A protein surface that mixes charged side chains, exposed hydrocarbon and bare backbone sets a binder a difficult chemical problem, since the nonpolar parts must be covered without leaving polar groups stripped of water and unpaired. The site examined here, on a HEAT repeat domain-containing protein from Actinomycetes, was of this kind: helices bearing arginine, glutamate and hydrophobic residues lay beside a loop of leucine, proline and glycine. The binder was an antibody Fv. All structures and effects described here came from a structural model and, although plausible, remain untested predictions.

Target sequence: MFGKKRETHFIVLNDLDDGREAVRRALETAAAEDVPGLQRALRILDGASVAEDPKIRWTRQVLEKAGIDPLEREVQAVREVRKELPGLPLVAAVEMVRALNPEARRKR

Starting Fv: VH: EVQLVQSGAEVKKPGASVKVSCKASGYGFNLLSKHWVRQAPGQGLEWIGYIFPLLDYPTYARKFQGRVTMTADTSTSTVYMELSSLRSEDTAVYYCARESTEEGPSPKYWGQGTLVTVSS VL: DVQVTQSPSSLSASVGDRVTITCRSSQSFEEDPFGPDLSWYLHKPGKAPQLLIYEASKRASGVPDRFSGSGSGTDFTLTISSLQPEDFATYYCQQEYLDIYTFGQGTKVEIK

Co-folded model of the target and the binder:
């Protein structure tokens, strides 16, 4: 009962891992002519999974649905994220919200 | 049904460490914080800390900072609390408890408790 | 860490009585518009604690409506409108502030 909403969010974030595993299983029994195509597919999936941290993507989706700009309303953004996951530590929520600000990373 | 099953009673000498386990059933192990709470004989409930398993991120009461370590093992749906440098006043029943998502982050579902006895 | 003080430490009451227990926090968090999360628990010897009230005033699932919580800032109250035989127990408040949880010292509610 509890956590169904949370599990749905995180299941969506892990879809690339499922696809990766399916390709690896296919490689175990693939004919030689199919191996290069399956290896290419695996490389594409690996690149996609590195493109963005699932926690950052989830954070963005939560805030976009709520109509909250984390650059202008950081405290409200942190509050909204913690409303979705009440047990999420405050420091972690702040870090996840701040990770949406590419300007902070560039200033270093 | 949510069930938290803790490891069995322990007898320890002062200066030793104890590690209590808590296996949590149900979906969402990583997303649901686990608290540790103790009750010494004749005393009230005392909060020790919690861990958010997805991030392996513990938070401890100041009194226990430096002596307690909480960890989570996603593959076995188990959290652990280790308390070091034991003293006689650490004799207590130790509980793990899981939050209720819809009723806030506070402990809602409790394990059966683990008696830890520290005696010379 | 927040200090949390309950009163009284114990009380005697009869079935049917109205019982009031108070909880005072040393800290109020102004920057959080929802305020500190405050919960009330019932605890009987040999059993796990039972959550009664969360967010100061919301009843947990399965909790009878004779239990109610109120208060804000630093002062909070648990009220049992008509005490039942199963309500003789020790009651604790718990406050959360900046991810640190603190139990009050407890209030033992005894028959008579």
């Amino acid at each position: 009962m509890f956590g169904k909403k949370r599990e749905t969010h995180f299941i969506v974030l892990n879809d690339l891992d499922d696809g990766r595993e399916a390709v690896r299983r296919a490689l175990e029994t693939a004919a030689a002519e199919d191996v290069p195509g399956l290896q290419r597919a695996l490389r594409i999936l690996d690149g996609a999974s590195v493109a963005e941290d699932p926690k950052i993507r989830w954070t963005r989706q939560v805030l976009e649905k709520a109509g909250i700009d984390p650059l202008e309303r950081e405290v409200q953004a942190v509050r909204e994220v913690r409303k979705e996951l009440p047990g999420l530590p405050l420091v972690a929520a702040v870090e996840m919200v701040r990770a949406l600000n590419p300007e902070a990373r560039r200033k270093r | 049904e949510v069930q938290l099953v803790q490891s069995g009673a322990e007898v320890k000498k002062p200066g030793a460490s104890v590690k209590v386990s808590c296996k949590a059933s149900g979906y969402g192990f990583n997303l649901l914080s686990k608290h540790w709470v103790r009750q010494a004989p004749g005393q009230g409930l005392e909060w020790i800390g919690y861990i958010f398993p997805l991030l392996d991120y513990p938070t401890y009461a100041r009194k226990f900072q430096g002596r307690v370590t909480m960890t989570a093992d996603t593959s076995t749906s188990t959290v652990y609390m280790e308390l070091s440098s034991l003293r006689s006043e650490d004799t207590a029943v130790y509980y793990c408890a899981r939050e209720s998502t819809e009723e806030g982050p506070s402990p809602k579902y409790w394990g059966q408790g683990t008696l830890v006895t520290v005696s010379s | 860490d927040v200090q949390v003080t309950q009163s009284p430490s114990s009380l005697s009451a009869s079935v049917g009585d109205r019982v009031t227990i108070t909880c005072r926090s040393s800290q109020s968090f102004e920057e959080d518009p929802f305020g500190p999360d405050l919960s009330w628990y019932l605890h009987k010897p040999g059993k796990a604690p039972q959550l009664l009230i969360y967010e100061a005033s919301k009843r947990a699932s399965g909790v009878p409506d004779r239990f109610s919580g109120s208060g804000s800032g630093t002062d909070f109250t648990l009220t049992i409108s008509s005490l039942q035989p199963e309500d003789f127990a020790t009651y604790y408040c718990q406050q959360e502030y900046l991810d640190i949880y603190t139990f009050g010292q407890g209030t033992k509610v005894e028959i008579k």

Binder residues are marked HC (heavy chain) or LC (light chain) and numbered sequentially along each chain; unmarked residues belong to the target. Each step altered the baseline, the best design up to that point, and was compared with it.

The first step, HC Leu31Val/LC Phe34Tyr, weakened predicted binding. HC Leu31 in CDR-H1 had rested against Arg6, Phe10 and Leu85, and LC Phe34 in CDR-L1 against Arg79. One change shortened an aliphatic side chain and the other added a hydroxyl to a ring, but the variant could not be placed reliably, and their effects could not be separated.

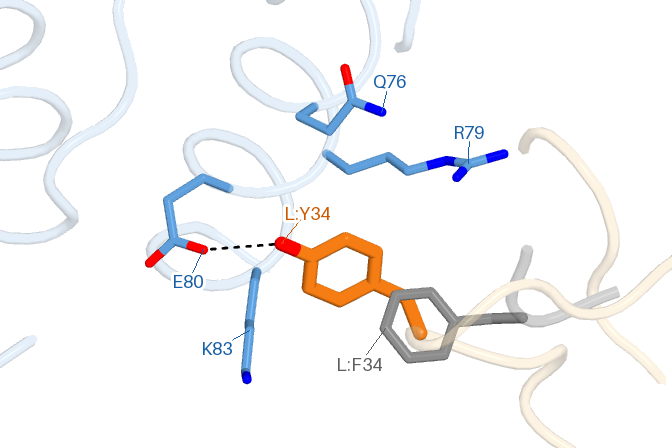
LC Phe34Tyr is shown near Gln76, Arg79 and Lys83, with the old side chain gray, the new one orange and target residues blue. Here and below, any dashes link polar atoms that lie close in one sampled model; the text goes by what most predictions agree on, which may be fewer bonds.

Predicted binding was also weaker with HC Ser33Gln/Pro105Tyr. HC Ser33 in CDR-H1 had grazed Gly87, while HC Pro105 in CDR-H3 lay on Pro86. Both replacements added bulk beside the target loop, so either might have crowded it, although no dependable pose emerged to show this. The starting design remained the baseline.

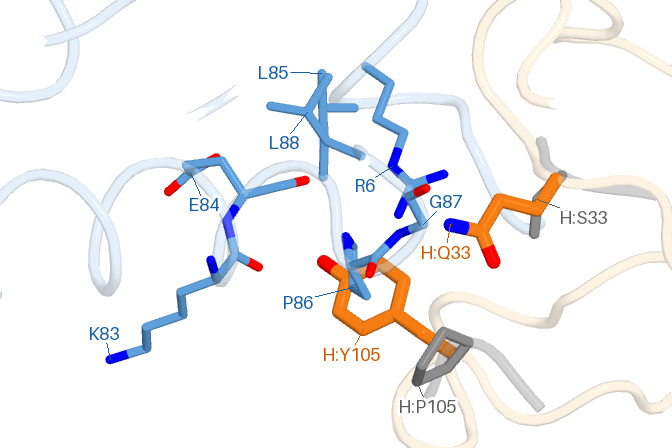
HC Ser33Gln/Pro105Tyr is overlaid on the earlier pose, beside Leu85, Pro86, Gly87 and Leu88.

HC Thr101Glu/Gly104Pro, both in CDR-H3, gave stronger predicted binding and became the baseline. HC Thr101 had only brushed Phe2, Gly3, Arg6 and Pro86, whereas the longer glutamate hydrogen-bonded to the Gly3 backbone. HC Gly104 had skimmed Pro86; the proline made no lasting contact but may have stiffened its own loop. The pose shifted, bringing LC Phe34 onto Val75 and giving LC Asp99 a hydrogen bond to the Val91 backbone. These gains apparently outweighed the loss of HC Pro105 packing on Pro86 and of the salt bridge between LC Asp99 and Arg82.

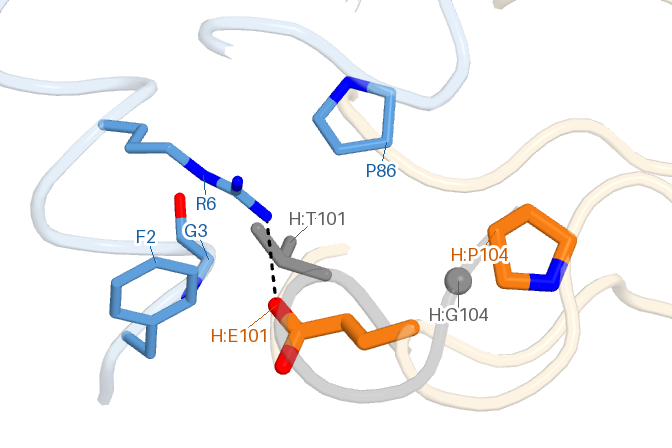
HC Thr101Glu/Gly104Pro is shown with Phe2, Gly3, Arg6 and Pro86.

With the single change HC Leu54Ala, predicted binding became much weaker. This CDR-H2 leucine had packed against Phe10. The variant had no reliable pose, but a methyl group probably could not reach far enough to cover the aromatic ring as leucine had.

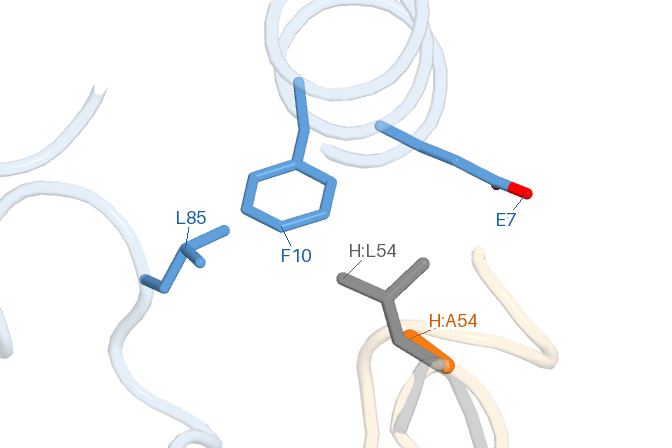
HC Leu54Ala is superimposed on the earlier pose, near Glu7, Phe10 and Leu85.

A further step in CDR-H2, HC Phe52Ile/Tyr57Phe, greatly weakened predicted binding. HC Phe52 had lain across Gly87, Leu88 and Pro89, and HC Tyr57 against Pro89 and Ala92. A branched isoleucine may have been a poor substitute for a flat ring on this stretch of loop. Without a trustworthy structure, however, that loss could not be distinguished from removal of the tyrosine hydroxyl.

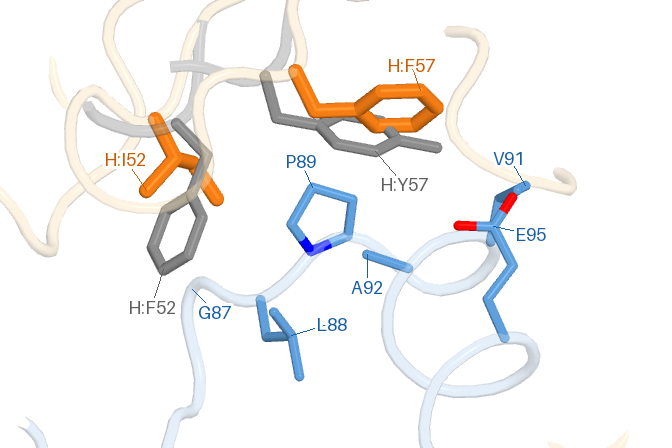
HC Phe52Ile/Tyr57Phe is laid onto the earlier pose, beside Gly87, Leu88, Pro89 and Ala92.

HC Leu54Lys/Glu101Val likewise left predicted binding far weaker. Lysine put a charge where leucine had covered Phe10, and valine lacked the carboxylate that had bonded to the Gly3 backbone. Each exchange reversed the polarity of a contact residue, and either could explain why no convincing complex was obtained.

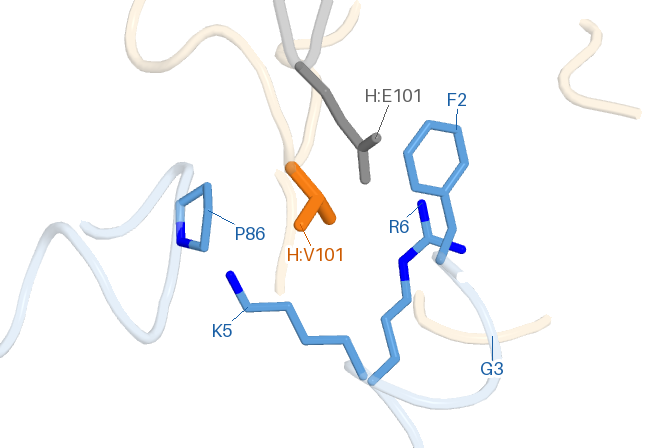
HC Glu101Val is shown with Phe2, Gly3, Lys5 and Arg6.

Predicted binding grew stronger with LC Leu98Val in CDR-L3, and the change was kept. The leucine had made only glancing contact with Leu90, whereas valine packed against it, and LC Phe34 gained contact with Arg79. Valine is smaller but branches closer to the backbone, which suggested that shape mattered more than reach here.

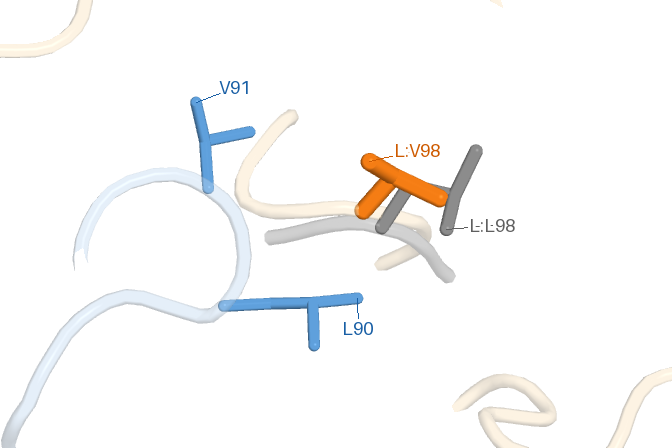
LC Leu98Val is shown beside Leu90 and Val91.

LC Phe34Tyr, now made alone, produced much weaker predicted binding. The phenylalanine had sat among Val75, Val78, Arg79 and Leu90. Tyrosine gave no settled pose, but its hydroxyl would plausibly have been crowded or deprived of water in these largely nonpolar surroundings. The same change may therefore have contributed to the result of the first step.

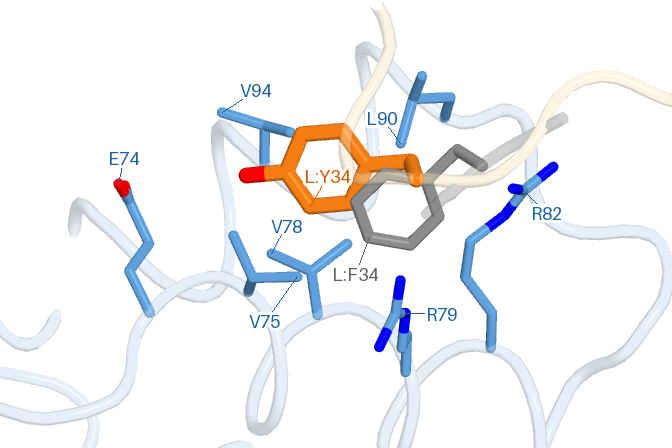
LC Phe34Tyr is shown among Val75, Val78, Arg79 and Leu90.

After HC Asn30Ser/Ser33Gln in CDR-H1, predicted binding was far weaker. HC Asn30 had packed against and hydrogen-bonded to Glu7, and the shorter serine kept neither interaction. HC Gln33 did reach Gly87 and bond to its backbone, while HC Leu31 and HC Phe52 gained Leu85 and HC Pro104 gained Pro86. However, HC Leu55 left Lys55 and LC Val98 left Leu90. Closer contact with the target loop seemed to have come at the expense of the surrounding helices, although the contacts alone did not explain so large a loss.

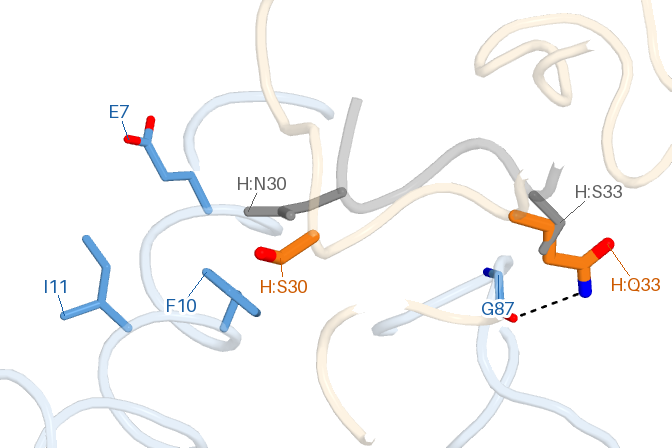
HC Asn30Ser/Ser33Gln is shown with Glu7, Phe10, Ile11 and Gly87.

HC Leu32Tyr/Tyr57Leu weakened predicted binding. HC Leu32 had lacked a stable partner, and its replacement reached Pro86. HC Leu57 retained Pro89 but gave up the former tyrosine's packing on Ala92 and hydrogen bond to Glu95. Elsewhere, HC Leu31 traded contact with Glu7 for a backbone hydrogen bond with Gly87, and LC Val98 lost Leu90. Again, gains on the loop apparently failed to repay losses on the helices.

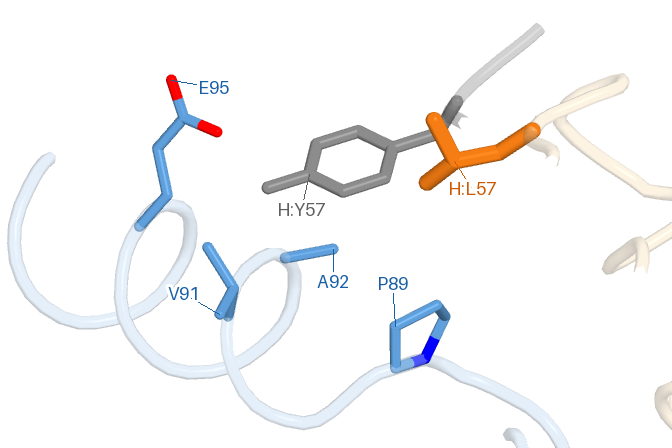
HC Tyr57Leu is shown against Pro89, Val91, Ala92 and Glu95.

The combination HC Leu31Val/Tyr57Phe/LC Pro33Trp/Gly35Asp strengthened predicted binding and was carried forward. In CDR-L1, LC Pro33 had touched Val75 and bonded through its backbone to Arg79. The broad indole of LC Trp33 spread over Glu74, Val75, Val78 and Val94, and LC Asp35 formed a salt bridge with Arg79 where glycine had made no steady contact. The LC Asp32 backbone also bonded to that arginine, while LC Phe34 relinquished Val75.

On the heavy chain, HC Val31 lay on Arg6 and Leu85, whereas leucine had met Glu7, and HC Asn30 also lost its hold on Glu7. HC Phe57 gave up the hydrogen bond to Glu95 but added Val91 to its packing on Pro89 and Ala92. Wider nonpolar coverage and charge pairing were plausible causes of the gain, though no single change could be credited. Both heavy-chain changes had appeared in rejected pairs, showing that a combination's failure need not rule out its members.

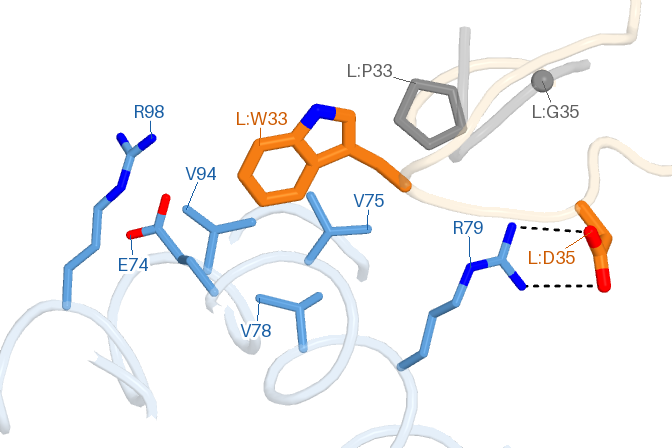
LC Pro33Trp/Gly35Asp is shown with Glu74, Val75, Val78, Arg79 and Val94.

Against this baseline, HC Tyr27Trp/Phe52Arg/Leu54Gln/LC Phe34Val made predicted binding much weaker. HC Tyr27 had scarcely reached Glu7, but HC Phe52 had covered Leu85, Gly87, Leu88 and Pro89, HC Leu54 had covered Phe10, and LC Phe34 had met Leu90 while its backbone bonded to Arg79. No credible pose resulted, probably because charged, polar or smaller side chains had replaced so much hydrophobic surface.

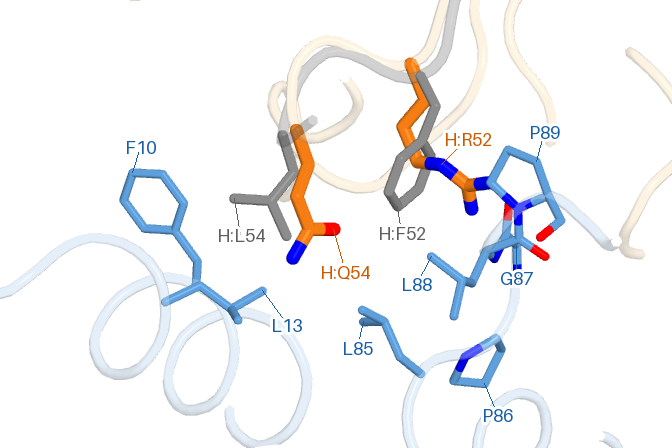
HC Phe52Arg/Leu54Gln is overlaid on the earlier pose, near Phe10, Leu13, Leu85 and Pro89.

Predicted binding was again far weaker for HC Asn30Met/Phe52Leu/LC Asp32Glu/Trp33Leu. HC Asn30 had no persistent contact, and LC Asp32 had engaged Arg79 through its backbone, which glutamate could in principle preserve. The likelier causes were thus the loss of the HC Phe52 ring from the target loop and of the LC Trp33 ring from Val75, Val78 and Val94, although the variant's placement was too uncertain to confirm this.

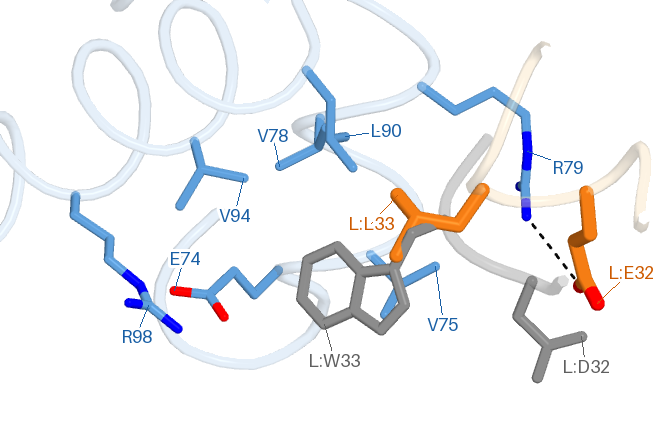
LC Asp32Glu/Trp33Leu is shown with Val75, Val78, Arg79 and Val94.

HC Tyr27Asp/Phe52Val sharply weakened predicted binding and yielded no reliable complex. Aspartate brought a negative charge to a position bordering Glu7, while valine was presumably too short to span the loop from Leu85 to Pro89. Either could have contributed, though removal of HC Phe52 had by now repeatedly accompanied large losses.

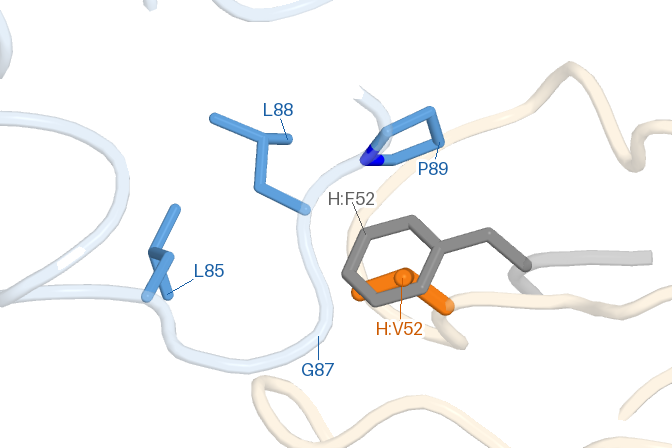
HC Phe52Val is shown beside Leu85, Gly87, Leu88 and Pro89.

Much weaker predicted binding also followed HC Tyr27Asn/Ser33Tyr/Tyr50Asn/LC Phe34Glu. Besides altering the marginal contact with Glu7, this step added bulk near Gly87, took the HC Tyr50 ring off Pro89 and put a carboxylate where LC Phe34 had covered Leu90. The pose was unresolved, but any attraction between the new glutamate and Arg79 was apparently insufficient compensation.

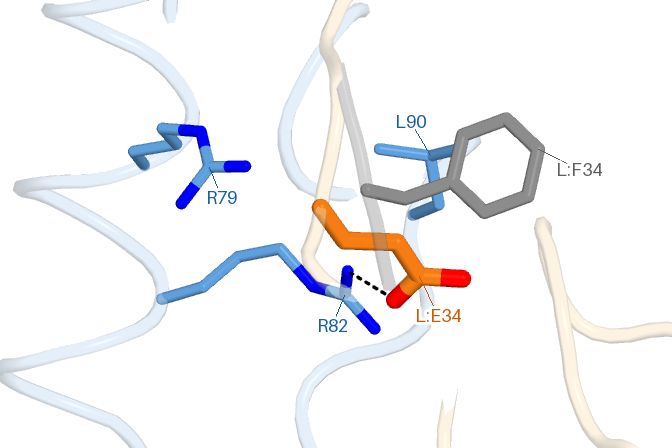
LC Phe34Glu is shown with Arg79, Arg82 and Leu90.

With HC Leu32His/Leu55Ile/Glu99Asn/LC Asp32Asn, predicted binding was weaker. HC His32 lost the leucine's faint contact with Arg6, HC Ile55 stayed on Lys55, and LC Asn32 kept the backbone bond to Arg79. HC Asn99, replacing a glutamate that had grazed Gly87, bonded to the Pro86 backbone. HC Pro104 gained Pro86, while HC Phe57 lost Ala92. These contacts did not clearly explain the outcome; removing negative charges from a binder facing several arginines may have mattered.

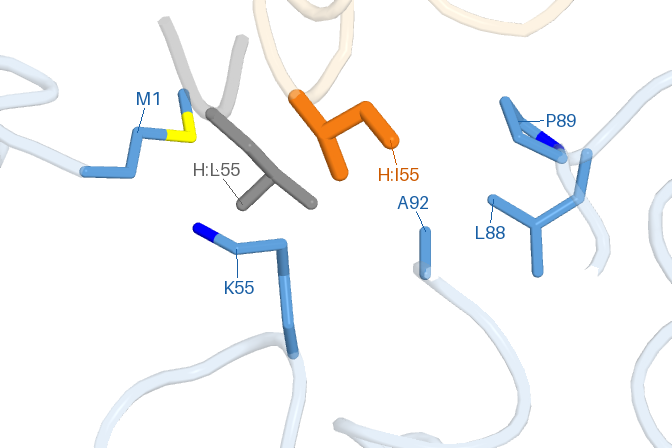
HC Leu55Ile is shown near Lys55, Leu88 and Pro89.

HC Val31Ile left predicted binding essentially unchanged, so valine was retained. Isoleucine kept the contact with Leu85 but not that with Arg6, and HC Tyr27 picked up Lys4. The position appeared to tolerate an extra carbon without profiting from it.

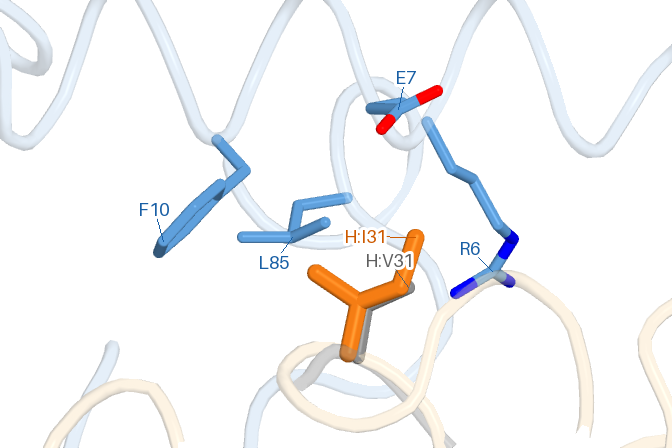
HC Val31Ile is shown with Arg6, Glu7, Phe10 and Leu85.

HC Phe57Trp/Pro105Tyr gave stronger predicted binding and was adopted. Tryptophan preserved the packing on Pro89, Val91 and Ala92 and extended it to Glu95. HC Pro105 had no stable contact in the baseline, whereas tyrosine lay against Arg82 and Gly87 and hydrogen-bonded to Arg82 and to the backbone of Gly87 and Leu88. HC Pro104 also settled onto Pro86. A ring tipped with a hydroxyl seemed well suited to this partly polar spot, although its share of the gain was not isolated. Its earlier rejection may have reflected the accompanying HC Ser33Gln or the different CDR-H3 sequence.

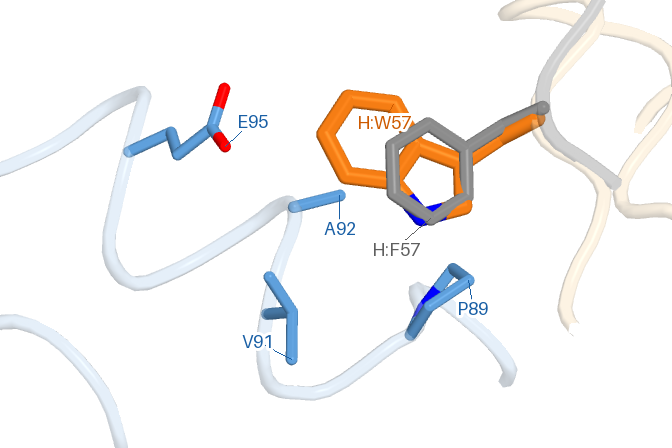
HC Phe57Trp is shown against Pro89, Val91, Ala92 and Glu95.

This design was the best overall, differing from the start by HC Leu31Val/Tyr57Trp/Thr101Glu/Gly104Pro/Pro105Tyr and LC Pro33Trp/Gly35Asp/Leu98Val. Its predicted binding was far stronger than that of the starting Fv, and its interface was modelled with moderate confidence.

Final Fv: VH: EVQLVQSGAEVKKPGASVKVSCKASGYGFNVLSKHWVRQAPGQGLEWIGYIFPLLDWPTYARKFQGRVTMTADTSTSTVYMELSSLRSEDTAVYYCARESEEEPYSPKYWGQGTLVTVSS VL: DVQVTQSPSSLSASVGDRVTITCRSSQSFEEDWFDPDLSWYLHKPGKAPQLLIYEASKRASGVPDRFSGSGSGTDFTLTISSLQPEDFATYYCQQEYVDIYTFGQGTKVEIK

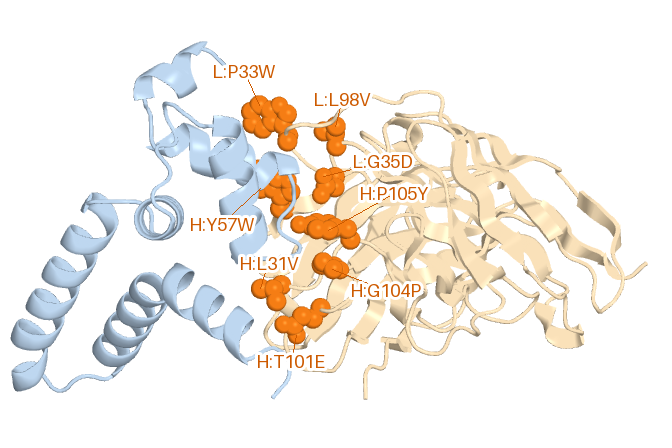
The whole final complex is shown with the target pale blue, the binder pale orange and side chains that differ from the start as orange spheres.

Taken together, the predictions favored aromatic coverage of the target loop and adjoining helices: HC Tyr50, HC Phe52 and HC Trp57 around Pro89, LC Trp33 over Val75, Val78 and Val94, and LC Phe34 on Leu90. Aliphatic residues completed the fit, with HC Leu54 on Phe10 and Leu13, LC Val98 near Leu90, and valine or isoleucine at HC position 31. Polar groups were favored where they had definite partners. LC Asp35 and the CDR-L1 backbone held Arg79, LC Asp99 bonded to the backbone of Leu90 and Val91, and HC Tyr105 linked Arg82 with the loop backbone, while HC Glu101 lay against Phe2 and Arg6.

The predictions argued most directly against cutting HC Leu54 back to alanine or adding a hydroxyl to LC Phe34, since each change was tested alone. Replacing HC Phe52 or enlarging HC Ser33 was consistently disfavored, though only in combinations. New hydrogen bonds to the target loop were not sufficient in themselves, and were favored only when the packing on the surrounding helices was preserved.